The target is 60S ribosomal protein L31B from Kickxellomycotina.

Target sequence: MVQPNRSKRSALSEVITREYTIHLHKYVRGMAFKKRVPRAVSSVKLFARRTMGTPDVRLDPALNKFLWSRGIKSVPHRVRVRLSRKRNDDENSKHKLYTLVTFVPVASFKGLETEVVEDEE

Starting minibinder sequence: GPIDLSKLTPDQREFYETLRDALEDYKSIEELSRDQLRALKDFYKEFSGNDDPEGFAQFVRDFLEANQ

A model of the two together, with the target as the first chain:
Amino acid sequence: MVQPNRSKRSALSEVITREYTIHLHKYVRGMAFKKRVPRAVSSVKLFARRTMGTPDVRLDPALNKFLWSRGIKSVPHRVRVRLSRKRNDDENSKHKLYTLVTFVPVASFKGLETEVVEDEE
Amino acid sequence: GPIDLSKLTPDQREFYETLRDALEDYKSIEELSRDQLRALKDFYKEFSGNDDPEGFAQFVRDFLEANQ
Repeated sequence: MVQPNRSKRSALSEVITREYTIHLHKYVRGMAFKKRVPRAVSSVKLFARRTMGTPDVRLDPALNKFLWSRGIKSVPHRVRVRLSRKRNDDENSKHKLYTLVTFVPVASFKGLETEVVEDEE
Repeated sequence: GPIDLSKLTPDQREFYETLRDALEDYKSIEELSRDQLRALKDFYKEFSGNDDPEGFAQFVRDFLEANQ
């Protein structure tokens, strides 16, 4: 029986990168227009917290620019994002890991409905 | 903190907490876009019931200071 070093695999799994399409419309449907874009941004952070298991979530400026790009009332229906869980270099940090959410510009969401998983080491 | 959560209605609390989460990475007024400032203004008007520019400016300063 050949098993990889489980301690080494656990350390490698701490740093992972995955791509997802987030369906923003379902989080904001039925809300007053003034609340929709802030809710969409918060929903992206919640998605990242749940998916990557880190309370510390940071949104890349390009993603924020995209989410707010249509004003405060108009939320993009979907957004493609890359979630990268990384080690926090600040030894005084409350959290050992954080997740960076970056914007993935796409021309079409066709074919991206299938989840693409990238395990970069 | 600068907002006493016990004084907010449930709808106002939800809006405030959503803004808190959405804007937590911003530390200064110069970092905020016009649309982000408008979202904060919409909350301030709903909570405070007035349109005081100096009161709003202080609210934004206190809001961002909590992000430190």

All structures and effects described here are predictions from a structural model, unverified by experiment.

How would you rate F to T at binder position 56: helpful, harmful or neutral? It is predicted to hurt, so the starting design remains the template, the best design so far, on which each trial builds. Neither side chain makes steady contact with the target from this spot in the third helix. The contacts leave the result unexplained, though the large aromatic ring may support the binder's own fold.

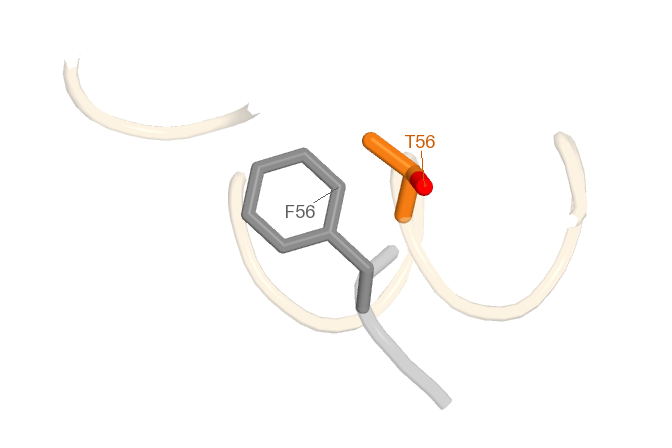
F to T at binder position 56, with the old side chain gray and the new one orange; target residues, blue in close-ups, are too distant to appear. These views use one predicted model apiece and draw its polar contacts as dashes; the text follows the consensus of the predictions, so the two can differ.

How do D to G at position 21 and Q to M at position 36 alter recognition of the target? Predicted recognition worsens greatly, and no reliable pose emerges. In the template, first-helix D21 hydrogen-bonds to target S42 and forms salt bridges with K45 and R49, while second-helix Q36 rests on target W68. Glycine gives up the charge and tends to loosen helices, but either substitution could be responsible.

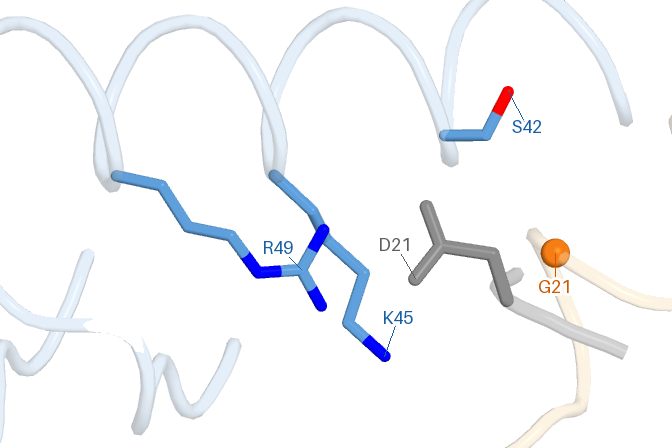
D to G at binder position 21, with target S42, K45 and R49.

How is the favourability of binding affected by D to N at position 21 with L to M at position 23? It is predicted to fall sharply, again without a dependable pose. Binder L23 only grazes target W68. Asparagine keeps aspartate's shape but cannot form salt bridges, so both trials at position 21 suggest that its charge matters, although neither isolates it.

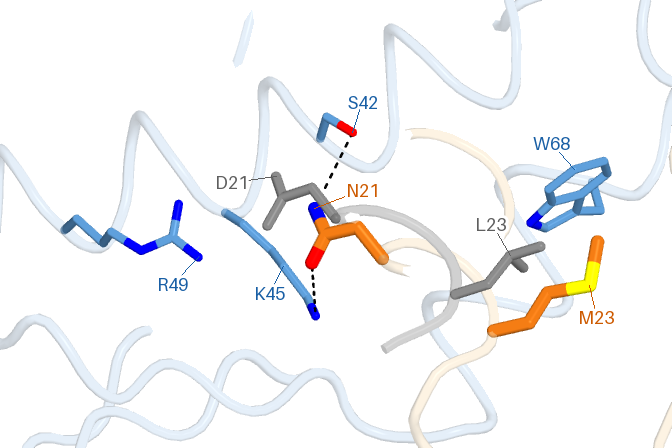
D to N at binder position 21 and L to M at 23, with target S42, K45, R49 and W68.

With A to L at position 22 and E to L at position 46, would the binder hold on more firmly? No, far less firmly, the model predicts, and it cannot place the binder with confidence. Binder A22 sits against target P38 and V41, where leucine may not fit. Replacing E46 also removes a salt bridge to target K34, so the cause is ambiguous.

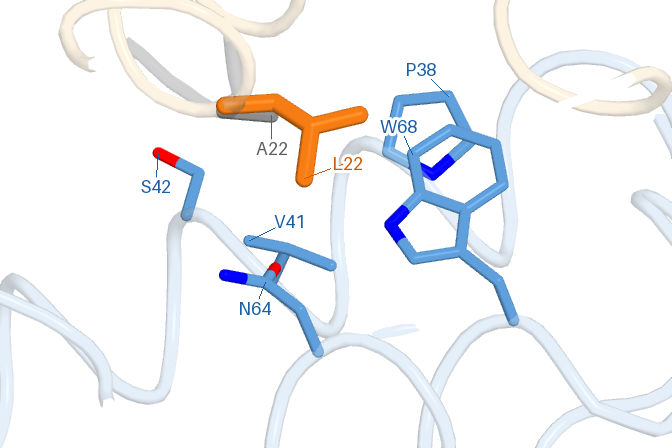
A to L at binder position 22, laid onto the template's pose, with target P38, V41, S42, N64 and W68.

Does D to A at position 35 help, hurt or make no difference? It is predicted to help greatly, and this design becomes the template. In the binder's second helix, D35 lay against target G71 and I72 without a salt bridge or hydrogen bond. Alanine nestles against target W68 and G71. It probably spares the cost of stripping water from an unpartnered charge, and it also suits a helix.

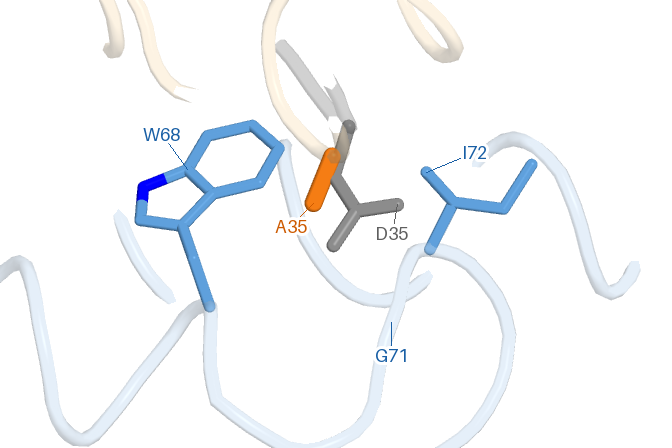
D to A at binder position 35, with target W68, G71 and I72.

What does L to Q at position 19 do to recognition? Recognition is predicted to worsen, and the template stays. Binder L19 packs against target P38, whereas polar glutamine only brushes P38 and W68, likely a poorer match for those nonpolar rings. The pose shifts: binder F15 leaves target K34 and K35, and binder D25 approaches the like charge of target D56.

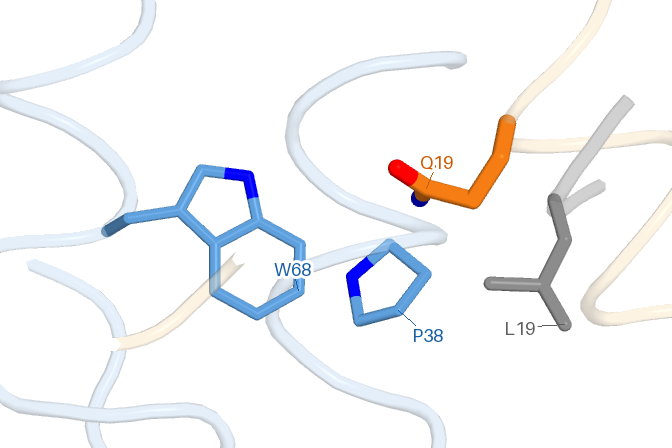
L to Q at binder position 19, with target P38 and W68.

Does binding become more favourable with L to Y at position 19 and A to V at position 22? Computed favourability drops steeply, with no trustworthy pose. Both binder positions face target P38, and both side chains grow. Crowding is plausible, but cannot be pinned on either one.

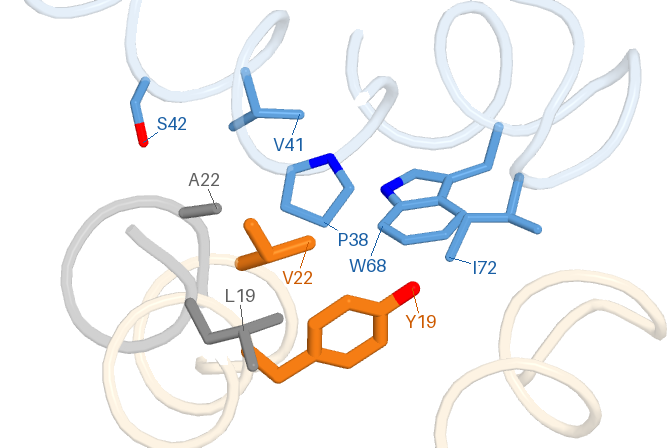
L to Y at binder position 19 and A to V at 22, with target P38, V41, S42, W68 and I72.

Would E to S at position 24 and R to E at position 38 tighten the binder's grip? Yes, a firmer hold is predicted, and both substitutions pass into the template. In the binder's loop, S24 hydrogen-bonds to target K45 where E24 made a salt bridge. Binder D21 also loses its bridge to K45, but D25 gains one, along with a hydrogen bond to the backbone of target L59. Binder E38 touches target I72 as arginine did. The rearranged loop contacts may explain the gain, though neither substitution is tested alone.

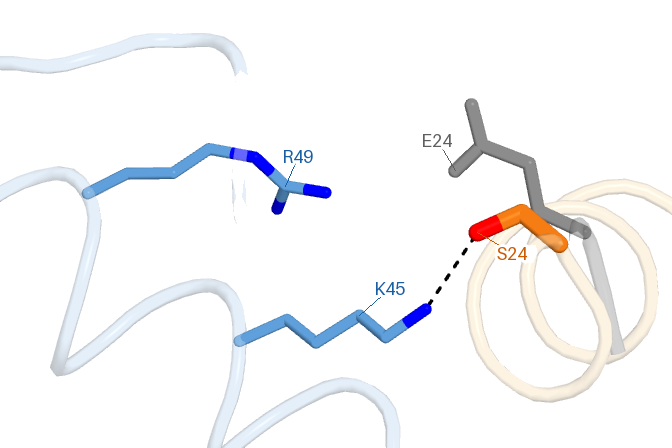
E to S at binder position 24, with target K45 and R49.

How would you rate D to Y at position 25? It is predicted to hurt badly. Tyrosine lies along target V57 and R58 and hydrogen-bonds to the V57 backbone, but abandons aspartate's links to target K45 and L59. Binder Y26 also stops packing against target N64. The new surface contact apparently cannot replace a well-placed negative charge.

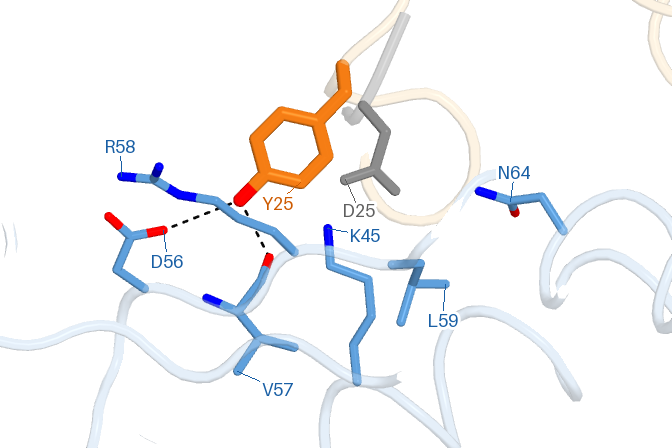
D to Y at binder position 25, with target K45, D56, V57, R58, L59 and N64.

How does recognition respond to T to G at position 18 with S to N at position 24? It is predicted to deteriorate greatly. Binder T18 covers target P38 and R39, while glycine scarcely reaches P38 and S42. Binder N24 keeps the hydrogen bond to target K45, yet D21 loses target R49 and D25 loses its bond to target L59. Lost packing at position 18 is a reasonable suspect, although asparagine may also disturb the loop.

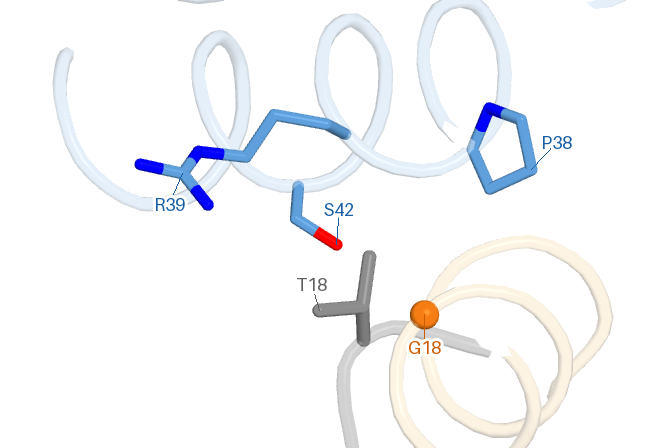
T to G at binder position 18, with target P38, R39 and S42.

What happens to the favourability of binding with A to W at position 35? It is predicted to go down. Tryptophan keeps alanine's contact with target G71 and adds I72, but binder E38 loses I72 and binder D42 loses target K34. The bulky ring seems to displace its neighbours along the second helix.

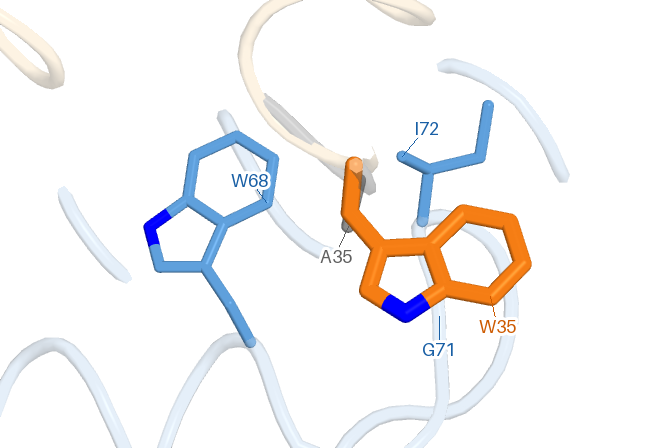
A to W at binder position 35, with target W68, G71 and I72.

Would the binder hold more firmly with T to V at position 18 and A to V at position 35? No, about as firmly as before, by prediction, so neither is kept. Binder V18, shaped like threonine, retains target P38 and R39, suggesting that the hydroxyl is dispensable. Binder V35 reaches target W68 and I72 as well as G71, with no net benefit from the pair.

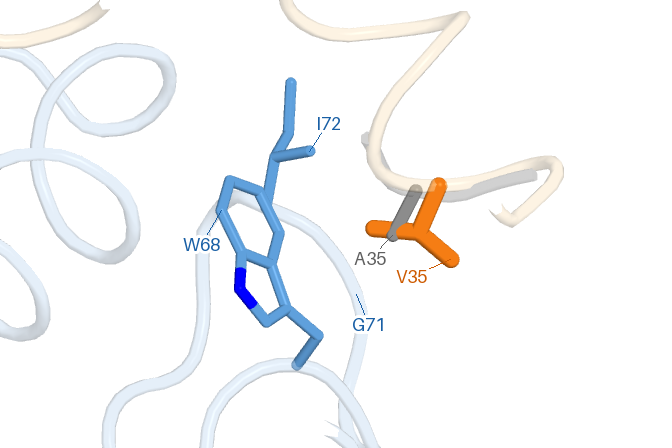
A to V at binder position 35, with target W68, G71 and I72.

Is Y to E at position 26 helpful, harmful or neutral? It is predicted to be about neutral and is not carried forward. In the loop, binder Y26 hydrogen-bonds to and leans on target N64, which glutamate hardly touches. Either that contact contributes little, or new packing between binder D25 and target R58 compensates.

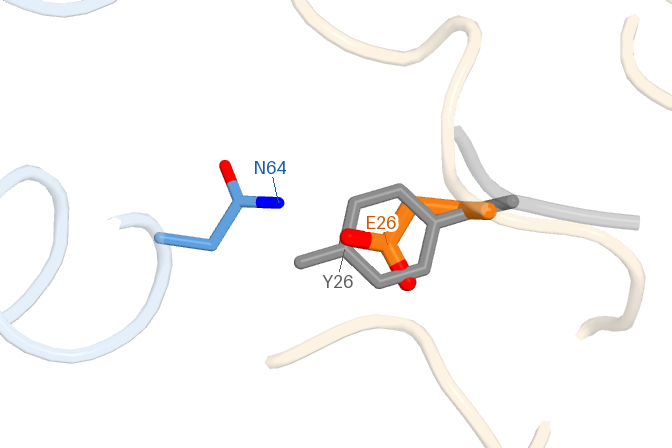
Y to E at binder position 26, with target N64.

How does A to I at position 22 alter recognition? Predicted recognition becomes much worse. Isoleucine keeps target P38 and V41 and adds S42 and W68. Meanwhile, binder T18, D21 and L23 lose their packing against target R39, S42 and W68, respectively. The larger side chain probably acts as a wedge, touching more while holding its neighbours away.

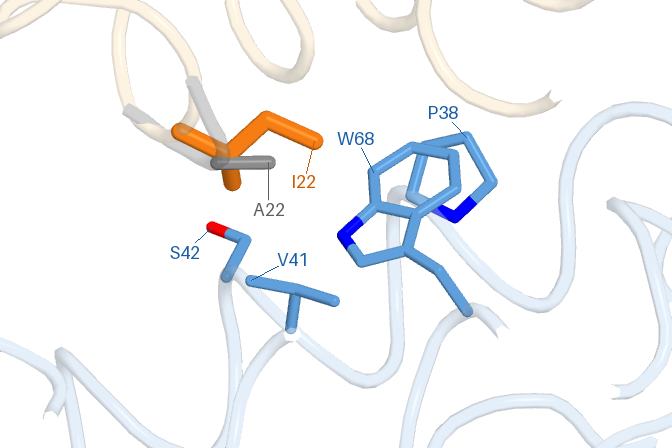
A to I at binder position 22, with target P38, V41, S42 and W68.

How is binding affected by A to L at position 22 on its own? Its predicted favourability plunges, and no credible pose remains. Here leucine does the damage without a second substitution. Every enlargement tried at this position fits the inference that target P38 and V41 leave room only for something small.

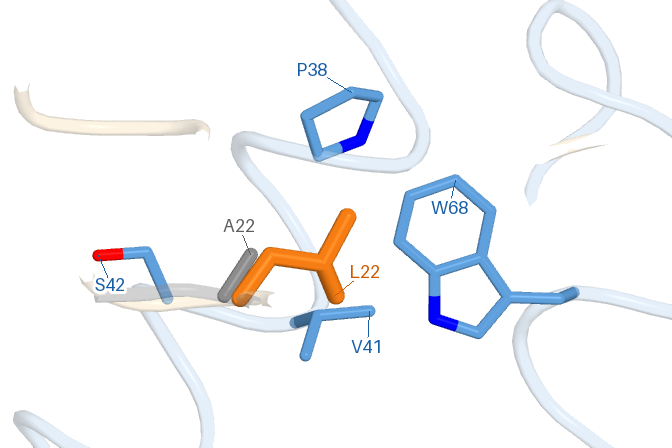
A to L at binder position 22, laid onto the template's pose, with target P38, V41, S42 and W68.

Would Q to P at position 36 and S to T at position 48 give a firmer hold? No, a far weaker one is predicted. Binder P36 still meets target W68, and neither residue at position 48 steadily touches the target, but binder Y26 loses target N64. That loss seems too small an explanation, given the earlier trial at position 26. Proline may distort the second helix, though the pair is not separated.

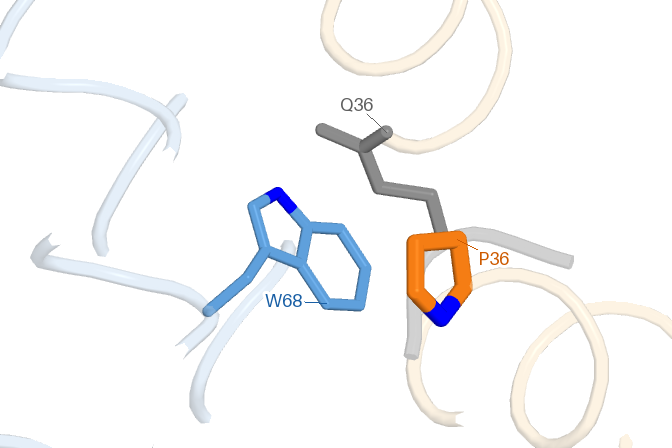
Q to P at binder position 36, with target W68.

How would you rate F to Q at position 15? The prediction is roughly neutral, and the template is unchanged. Binder F15 rests on target K35 and P38, while glutamine keeps only K35. An aromatic ring appears optional at this spot in the first helix.

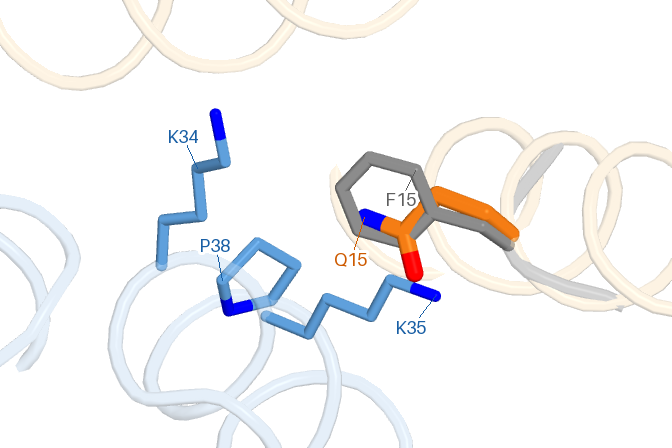
F to Q at binder position 15, with target K34, K35 and P38.

The best design overall carries E to S at position 24, D to A at position 35 and R to E at position 38. It is predicted to bind far better than the starting design, with a confidently modelled interface.

Final sequence: GPIDLSKLTPDQREFYETLRDALSDYKSIEELSRAQLEALKDFYKEFSGNDDPEGFAQFVRDFLEANQ

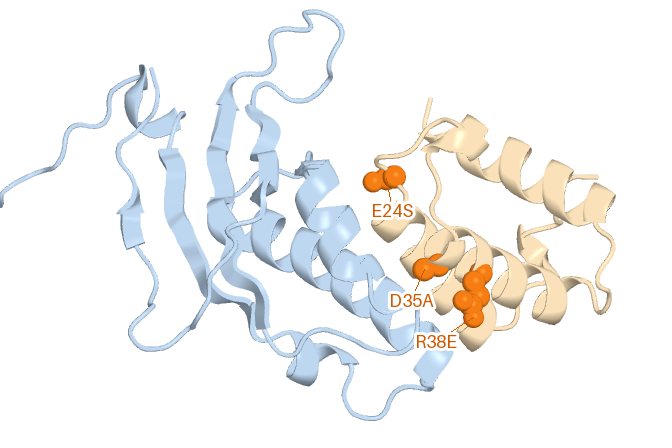
The final complex, with the target pale blue, the binder pale orange and the side chains that differ from the start as orange spheres.

The predictions favour a binder whose first helix fits closely around target P38, with alanine at position 22, leucine at 19 and probably a threonine- or valine-sized side chain at 18. They favour aspartate at binder position 25 to pair with target K45, and probably at 21 to meet target S42 and R49. Serine at 24 and glutamate at 38 are supported only as a pair. Facing target W68, G71 and I72, binder position 35 does best small and uncharged, while positions 15 and 26 tolerate polar replacements.

The predictions argue against extra bulk at binder position 22, aspartate or tryptophan at 35, glutamine at 19, tyrosine at 25 and threonine in place of F56. Less certainly, they discourage glycine or proline in the contacting helices.